# Mutations in an antibody Fv directed at a bacterial DUF3006 protein

The starting design was an antibody Fv modelled against a bacterial DUF3006 domain-containing protein, whose strands and loops formed most of the site.

Target: MKKLPRIEVGYHAFARGAEEEFGAVRDVRPADKEIIVDVEDFGDVPVPLDAVEAVVEQKVIIDVSQLDEDVRQAIANAHRDEDYP

Starting design: VH: EVQLLESGGGVVQPGGSLRLSCAASGFIDINLAMNWVRQAPGRGLEWVSAIRGPRGKTYYADSVKGRFTISRDNSKNTLYLQMNSLRAEDTAVYYCAKDNEQRMPGFIVQLMGYWGQGTLVTVSS VL: DIVMTQSPLSLPVTPGEPASISCRSSQSLVKINGSSYLDWYLQKPGQSPQLLIYLASNRFSGVPDRFSGSGSGTDFTLKISRVEAEDVGVYYCMQSLQKVHTFGQGTRLEIK

Predicted complex (target, then binder):
């Protein structure tokens, strides 16, 4: 079990190596060993703490390979500058 | 168990201001959204505004942007709607609604599951 | 904004008979998770709105099983298999796909 700095609500969520966040921590649930991340254009996703690789400078770095394929696709599409209604 | 009570409605002239409050009791997850929804007399529902998430991002219907400001005081479990530059078409019952959480396979959805009884705002000369 | 259009706007029914309400959105309500972000509300006379159906087809807690929702994308239906007197009120669909939500104009269900 890796030792991570405390994760707080509001921290930005990044995939490893990404320059832009794909979401933010909405809740931290230690009893369930998870955090809830609001993923842009997907919704709230339970992310296991084991998928958190690092916590630095109010950011959580997430190993997205541990997430479902549809979540990974939403993360890949995050940061679009324009959307059509 | 969650209960919401709106207050602050009343009669005001066009161009005036009012501040609505919504006091929440019971278990409140401050990270779930709170909303204002209004209903003009004899008309349908109109979603007005929400404050969402831990950073308190705010969202507004186009009809109220620049005139209304949603805010919350987490220490008092209270939601506010500051209404400025009021117009006759703002006359409505204003409802407070609180999201609850529903866990789905692979994601979580927020639903407006808790509603107050509403407070009446009348804008007339 | 996403426009939500309901039909019919007025629906007189005989108790014990089925009722069906249509809702159409101006654009698809599907997120990448595969769900359609369409909810149904009932406002009984003199009451606050109450949630009936979420994500097109899921009944909210305490909602009787005579209520069902169906549809995906842009076309949605709420059905009541056997209308009871307590079902009188105005039914609204609402999209929650976007952070700015929008309601349909409402369908008034009345006993004839």
């Amino acid at each position: 079990m890796k030792k991570l700095p405390r994760i707080e609500v509001g921290y930005h969520a990044f995939a490893r190596g990404a320059e832009e966040e794909f979401g933010a921590v909405r809740d931290v649930r230690p009893a369930d060993k998870e955090i809830i991340v609001d993923v842009e254009d997907f919704g709230d996703v339970p992310v296991p703490l084991d998928a958190v690789e690092a916590v630095v400078e109010q950011k959580v770095i997430i190993d997205v390979s541990q997430l479902d394929e549809d979540v990974r696709q939403a993360i890949a599409n995050a940061h679009r500058d324009e959307d059509y209604p | 168990e969650v209960q919401l009570l709106e207050s602050g409605g009343g009669v005001v002239q066009p161009g005036g201001s009012l501040r609505l409050s919504c006091a929440a009791s019971g278990f409140i997850d401050i990270n779930l959204a709170m909303n204002w929804v209004r209903q003009a007399p004899g008309r349908g529902l109109e979603w007005v505004s929400a404050i969402r998430g831990p950073r308190g991002k705010t969202y507004y219907a186009d009809s109220v942007k620049g005139r209304f400001t949603i805010s919350r005081d987490n220490s008092k479990n209270t939601l506010y709607l500051q209404m400025n530059s009021l117009r006759a078409e703002d006359t409505a019952v204003y409802y407070c609604a609180k999201d609850n959480e529903q866990r789905m396979p692979g994601f979580i959805v927020q639903l407006m599951g808790y509603w107050g009884q509403g407070t009446l705002v009348t804008v007339s000369s | 904004d996403i426009v939500m259009t309901q039909s019919p706007l007025s629906l007189p029914v005989t108790p014990g008979e089925p009722a069906s309400i249509s809702c159409r959105s101006s654009q698809s309500l599907v997120k990448i998770n595969g769900s359609s972000y369409l909810d149904w509300y009932l406002q009984k006379p003199g009451q606050s709105p109450q949630l009936l159906i979420y994500l097109a087809s899921n009944r909210f807690s305490g909602v009787p099983d005579r209520f069902s929702g169906s549809g995906s994308g842009t076309d949605f239906t709420l059905k009541i298999s056997r209308v009871e007197a307590e079902d009188v009120g105005v039914y609204y669909c609402m999209q929650s796909l976007q952070k700015v939500h929008t309601f349909g104009q409402g369908t008034r269900l009345e006993i004839k």

Residues are numbered sequentially along each chain, without an antibody numbering scheme. All structures and effects described here came from computational prediction, and real binding may differ.

Heavy CDR-H3 lay along the target's strands, with Ile108 pairing its backbone with target Asp44, and Glu101 and Arg103 forming salt bridges. Heavy CDR-H1 and CDR-H2 met the region around target Arg26 and His12, while light CDR-L1 gathered around target Phe42. Each design was compared with its parent, the best design up to that point.

## Heavy Leu32Ser

Heavy Leu32, in CDR-H1, rested against target Arg26. Replacing it with serine was predicted to diminish binding. The model could not place the variant reliably, perhaps because serine is too small and polar to cover the aliphatic stem of the arginine.

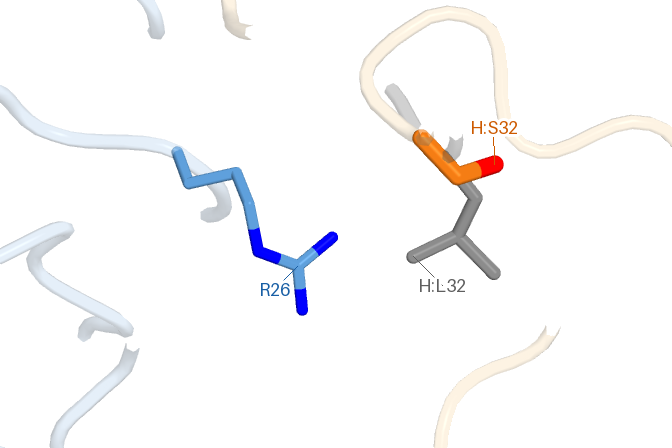
Heavy Leu32Ser beside target Arg26, with the old side chain gray, the new one orange and the target blue. The close-ups each come from a single predicted structure, whose polar contacts are dashed; only those that persist from model to model count as bonds in the text.

## Heavy Arg103Tyr/Ile108Asn

In CDR-H3, heavy Arg103 formed a salt bridge with target Glu34 and leaned on Pro46, close to the like-charged Arg29. Heavy Ile108 nestled against target Ile36, Asp44 and Pro46. The double mutant scored below the parent and had no dependable pose. Losing either the charge or the hydrophobic side chain could have been responsible.

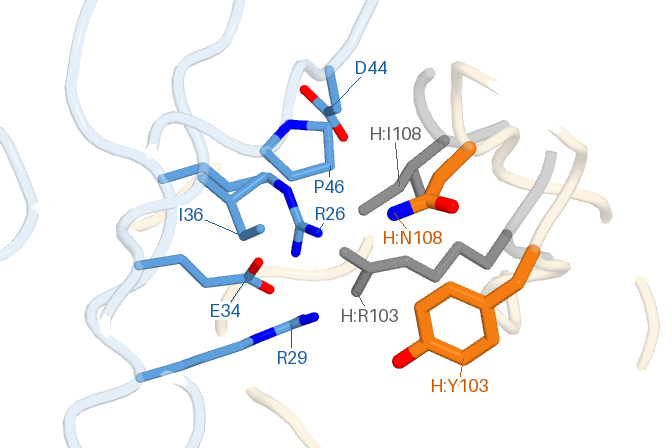
Heavy Arg103Tyr/Ile108Asn laid onto the parent's pose, near target Glu34, Ile36, Asp44 and Pro46.

## Heavy Arg103Lys

This mutation kept the positive charge facing target Glu34 but changed the group carrying it. By the model, the design was less likely to bind, and its placement was uncertain. Charge alone thus seemed insufficient: arginine's longer reach and flat guanidinium may be needed to meet target Glu34 while lying against Pro46.

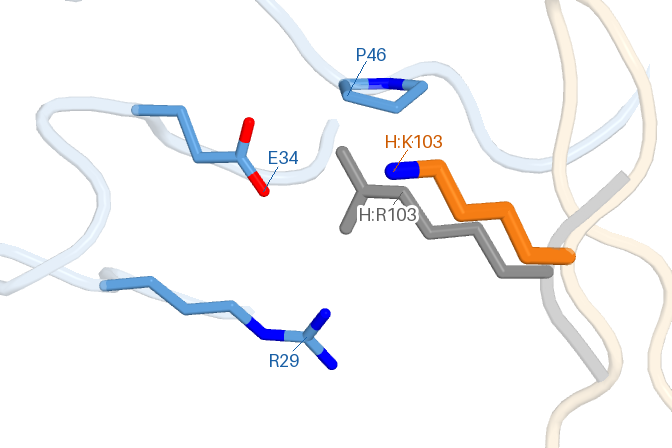
Heavy Arg103Lys with target Arg29, Glu34 and Pro46.

## Light Lys99Ser

Light Lys99, in CDR-L3, made no persistent contact with the target. With serine there, the design scored level with the parent. The serine also stayed clear of the target, suggesting that the position contributed little in this pose.

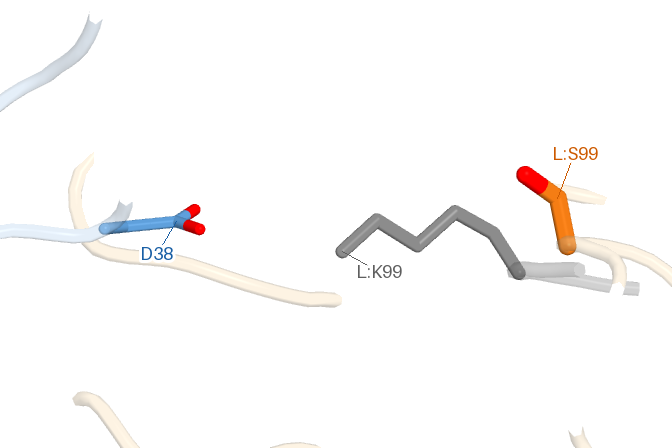
Light Lys99Ser and target Asp38.

## Heavy Arg55Lys/light Asn33Asp

Heavy Arg55, in CDR-H2, lay against target His12 and hydrogen-bonded to it, while light Asn33 touched target Phe42. Together the mutations were predicted to diminish binding, and no clear pose emerged. Aspartate may be unwelcome beside Phe42, whose neighbours are acidic, but its effect could not be separated from that of the lysine.

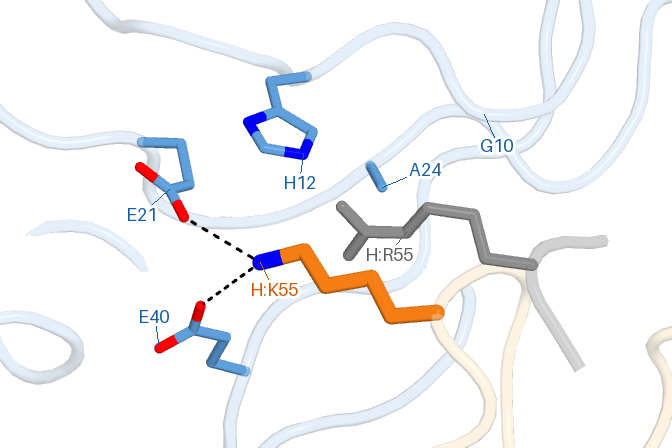
Heavy Arg55Lys among target Gly10, His12, Glu21, Ala24 and Glu40.

## Heavy Phe107Lys/light Asn33Tyr

Heavy Phe107 only grazed target Phe42, Asp44 and Pro46, and light Asn33 sat against Phe42. The model judged this design less likely to bind and left its orientation unresolved. Tyrosine may have crowded the target's ring, or the phenylalanine may have been supporting the shape of CDR-H3.

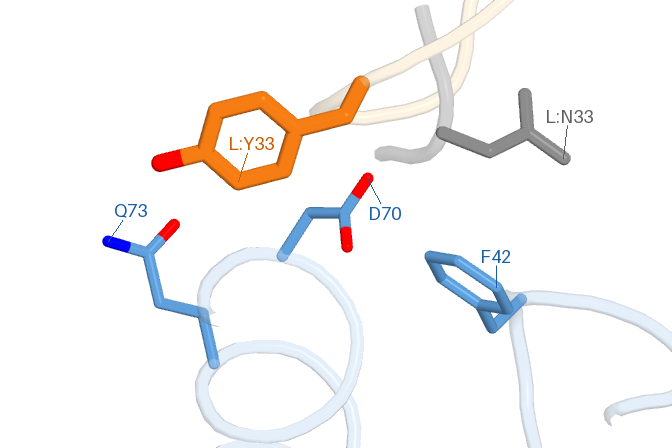
Light Asn33Tyr laid onto the parent's pose, near target Phe42, Asp70 and Gln73.

## Heavy Leu32Glu/light Tyr37Leu

Heavy Leu32 covered part of target Arg26, and light Tyr37 brushed target Phe42. This design scored below the parent, with no trustworthy pose. Although glutamate could in principle pair with Arg26, the result agreed with the serine variant in suggesting a preference for nonpolar contact. The loss of the tyrosine may also have contributed.

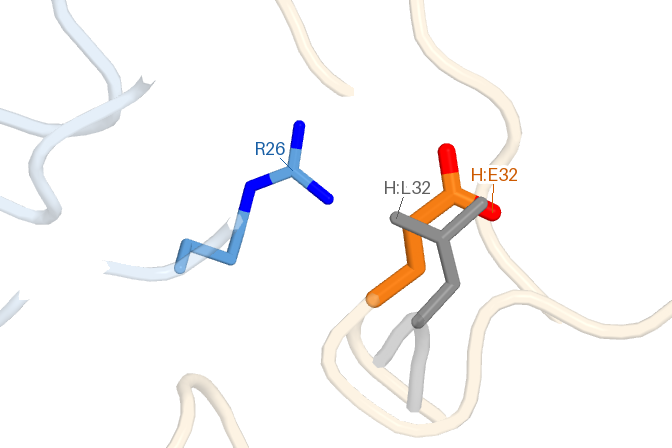
Heavy Leu32Glu beside target Arg26.

## Heavy Ile28Val

Heavy Ile28, in CDR-H1, had no lasting contact with the target. Shortening it to valine was predicted to boost binding, and this design became the parent. The valine did not reach the target either, but heavy Asn31 now packed against target Arg26. The benefit was probably indirect, through the way the loop settled.

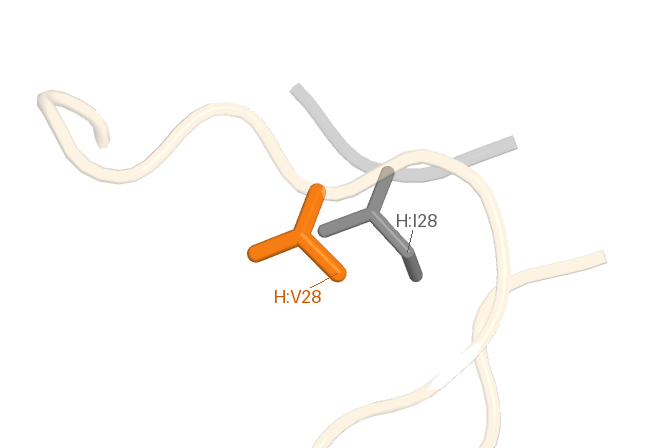
Heavy Ile28Val, with no target residue close enough to be drawn.

## Heavy Gly106Thr

Heavy Gly106, in CDR-H3, lightly touched target Val45, Pro46 and Asp68. Threonine made the design less likely to bind, by the model, which found no convincing pose. In this parent, the loop may have lacked the room or backbone freedom for a branched side chain.

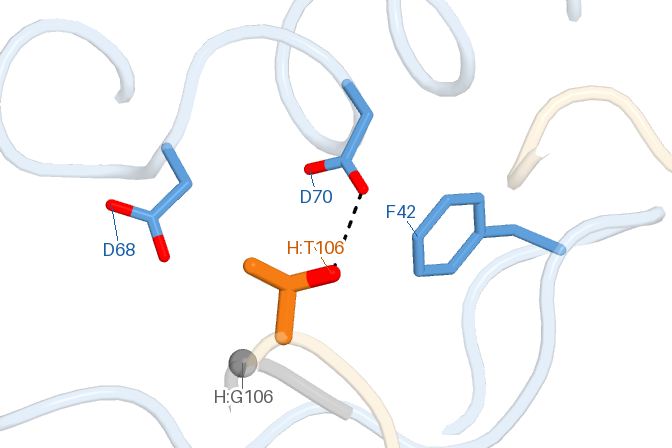
Heavy Gly106Thr near target Phe42, Asp68 and Asp70.

## Heavy Asn31Ser

Heavy Asn31 lay against target Arg26 and hydrogen-bonded to its backbone. Serine left predicted binding essentially unchanged, and the parent was kept. The new residue still hydrogen-bonded to Arg26, so either small polar side chain appeared to serve. Heavy Pro54 gained contact with target Val9, while heavy Arg55 lost a salt bridge to target Glu21 and light Ile32 left target Gln73.

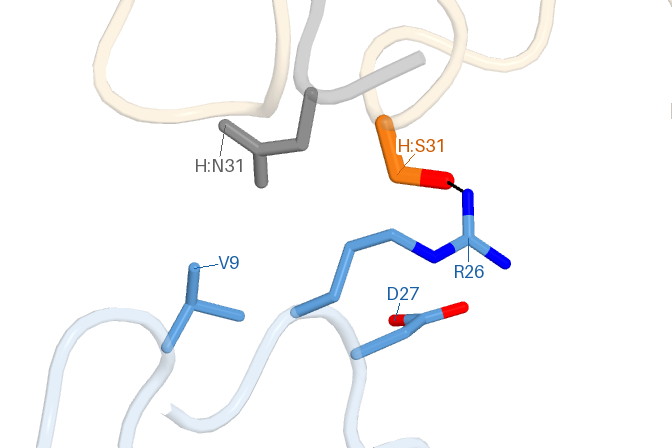
Heavy Asn31Ser with target Val9, Arg26 and Asp27.

## Heavy Asp29Gln/Phe107Asn

In this parent, heavy Asp29 formed a salt bridge with target Arg26 while close to the like-charged Asp27. Heavy Phe107 skimmed target Phe42, Asp44 and Pro46. The design scored far below the parent and could not be placed with confidence. The lost salt bridge may have mattered, but this was also another polar replacement of Phe107, consistent with a structural role for its ring.

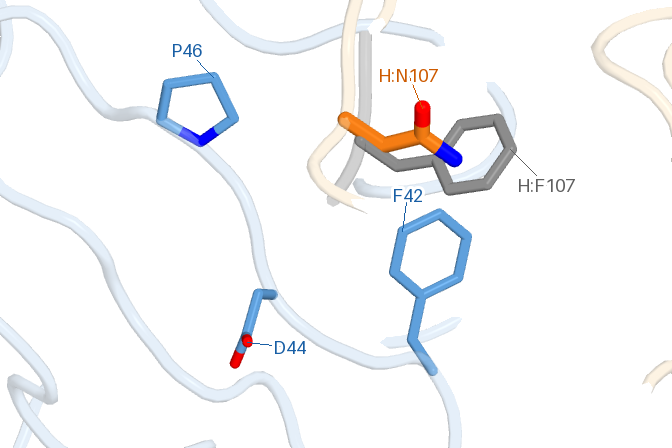
Heavy Phe107Asn near target Phe42, Asp44 and Pro46.

## Heavy Pro54Thr/light Asn33Asp

Heavy Pro54 fitted against target Gly10 and Arg26, and light Asn33 against target Phe42. These mutations were predicted to diminish binding sharply, leaving the pose undetermined. Removing the proline may have loosened CDR-H2, and the aspartate again placed negative charge near an acidic surface. Neither was tested alone.

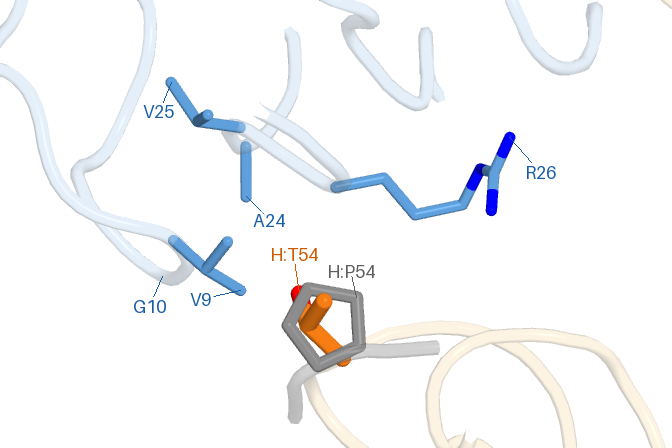
Heavy Pro54Thr with target Val9, Gly10, Ala24, Val25 and Arg26.

## Light Ile32Phe

Light Ile32, in CDR-L1, contacted target Phe42, Asp70 and Gln73. The phenylalanine variant was about as likely to bind, by the model, and was not carried forward. Its new residue lay against target Asp41, Phe42, Ala74 and Asn77 and made a backbone hydrogen bond with Asp41. A hydrogen bond to the target's Phe42 backbone passed from light Lys31 to light Asn33, and heavy Asn31 lost its packing against target Arg26. Gains and losses may have cancelled.

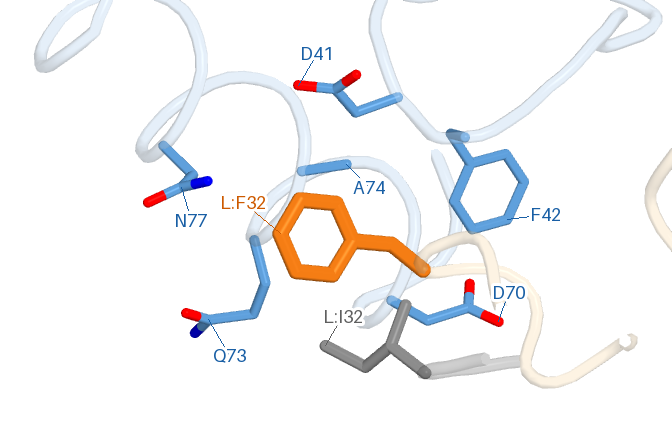
Light Ile32Phe among target Asp41, Phe42, Ala74 and Asn77.

## Light Lys31Ser

Light Lys31 hydrogen-bonded to the backbone of target Phe42. The serine variant scored on a par with the parent, which was retained. Serine made no stable contact, and light Ile32 lost touch with target Asp70, so these interactions appeared dispensable.

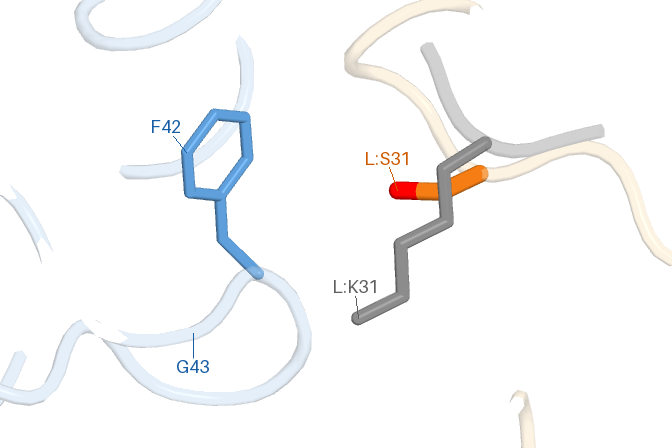
Light Lys31Ser beside target Phe42 and Gly43.

## Heavy Pro105Thr/light Ile32Leu

Heavy Pro105, in CDR-H3, had no consistent target contact, whereas light Ile32 rested on target Phe42, Asp70 and Gln73. This design scored above the parent and replaced it.

The pose shifted. Light Leu32 settled against target Asp41, Phe42 and Ala74, with a backbone hydrogen bond to Asp41, while heavy Thr105 stayed off the target. Heavy Asp29 and Asn31 let go of target Arg26, and Asn31 hydrogen-bonded to target Asp27 instead. Heavy Pro54 reached target Val9, and heavy Arg55 formed a salt bridge with target Glu8. Phenylalanine had made similar contacts to the leucine without benefit, so leucine's shape, a more flexible CDR-H3, or both may have been responsible.

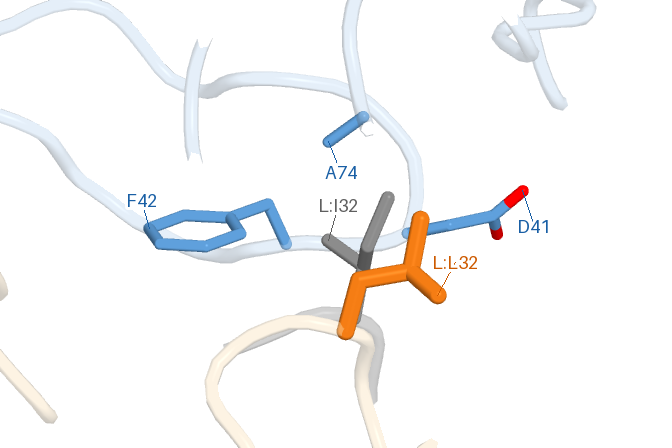
Light Ile32Leu with target Asp41, Phe42 and Ala74, the old binder laid onto the new pose.

## Heavy Gly106Thr/light Lys99Asp

In the shifted pose, heavy Gly106 made glancing contact with target Phe42, Asp44, Val45 and Pro46, and light Lys99 formed a salt bridge with target Asp38. The pair of mutations was predicted to boost binding greatly, and the design became the parent.

Heavy Thr106 packed against target Asp68, while light Asp99 made no lasting contact. Heavy Arg55 gained packing with target Val9 and heavy Ile108 with target Asp44, although heavy Glu101 lost its salt bridge to target Arg26. Since Gly106Thr alone had scored below an earlier parent, the neighbouring Pro105Thr or the new pose may have made room for it. Light Asp99 may also have helped, though its contacts did not show how.

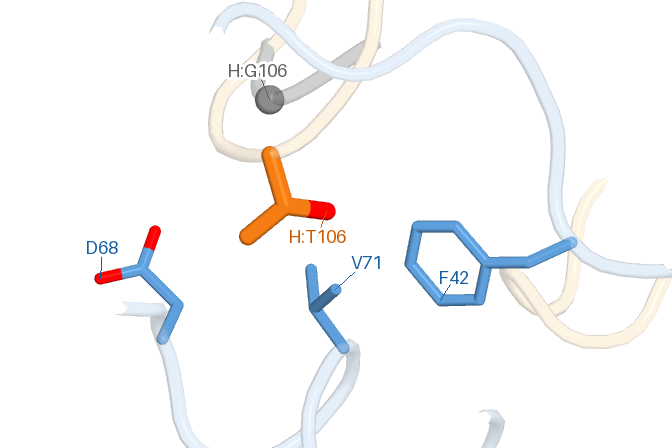
Heavy Gly106Thr with target Phe42, Asp68 and Val71.

## Heavy Arg55Gly/light Val100Thr

Heavy Arg55 now formed a salt bridge with target Glu8, lay against Val9 and hydrogen-bonded to its backbone. Light Val100, in CDR-L3, had no regular target contact. Predicted binding hardly changed, and the parent stood. Neither new residue engaged the target, suggesting that the arginine's contacts were not essential in this pose.

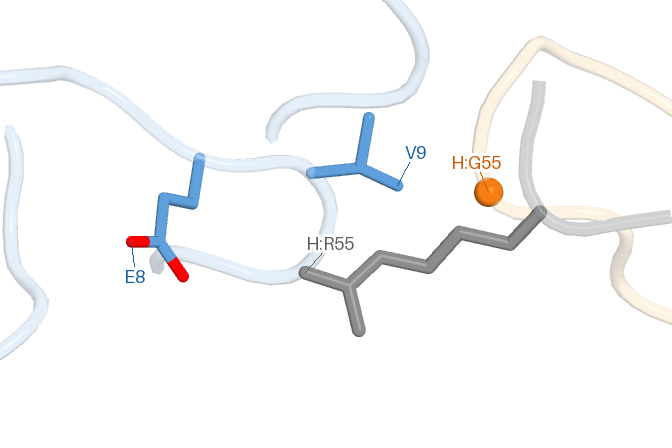
Heavy Arg55Gly near target Glu8 and Val9.

## The final design and what the target favored

The best design carried heavy Ile28Val/Pro105Thr/Gly106Thr and light Ile32Leu/Lys99Asp. It scored far above the starting design, and its interface was modelled with confidence.

Final design: VH: EVQLLESGGGVVQPGGSLRLSCAASGFVDINLAMNWVRQAPGRGLEWVSAIRGPRGKTYYADSVKGRFTISRDNSKNTLYLQMNSLRAEDTAVYYCAKDNEQRMTTFIVQLMGYWGQGTLVTVSS VL: DIVMTQSPLSLPVTPGEPASISCRSSQSLVKLNGSSYLDWYLQKPGQSPQLLIYLASNRFSGVPDRFSGSGSGTDFTLKISRVEAEDVGVYYCMQSLQDVHTFGQGTRLEIK

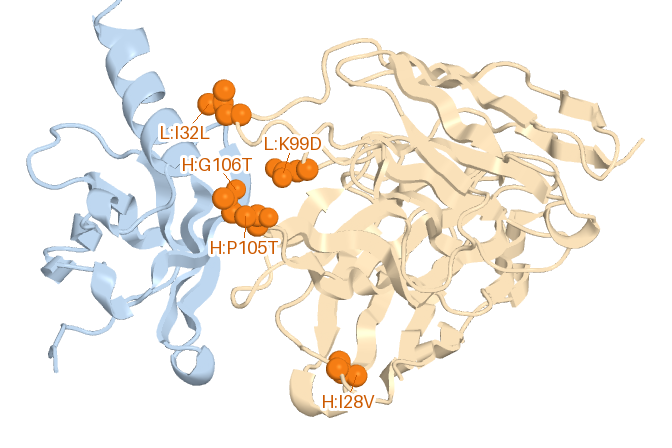
The final complex, with the target pale blue, the binder pale orange and side chains that differ from the start as orange spheres.

The predictions favored an interface carried by heavy CDR-H3 and light CDR-L1. In CDR-H3, this meant arginine at position 103 against target Glu34 and Pro46, and probably a hydrophobic residue at 108 over target Ile36 and Pro46, its backbone paired with Asp44. Heavy Glu101, never varied, supplied the charge opposite target Arg29. Threonine at heavy 106 met target Asp68, but was favored only in the company of the other final mutations.

Around target Phe42, the predictions favored a hydrophobic residue at light 32, leucine in the best design, and a neutral asparagine at light 33 that could hydrogen-bond to the target's backbone. Heavy 28 did better with valine than isoleucine, whereas heavy 31, light 31 and, in the final pose, heavy 55 tolerated smaller residues.

The clearest changes to avoid were lysine at heavy 103 and serine at heavy 32. On weaker evidence from paired mutations, the predictions also disfavored polar replacements of heavy Phe107, Ile108 and Pro54, and aspartate or tyrosine at light 33.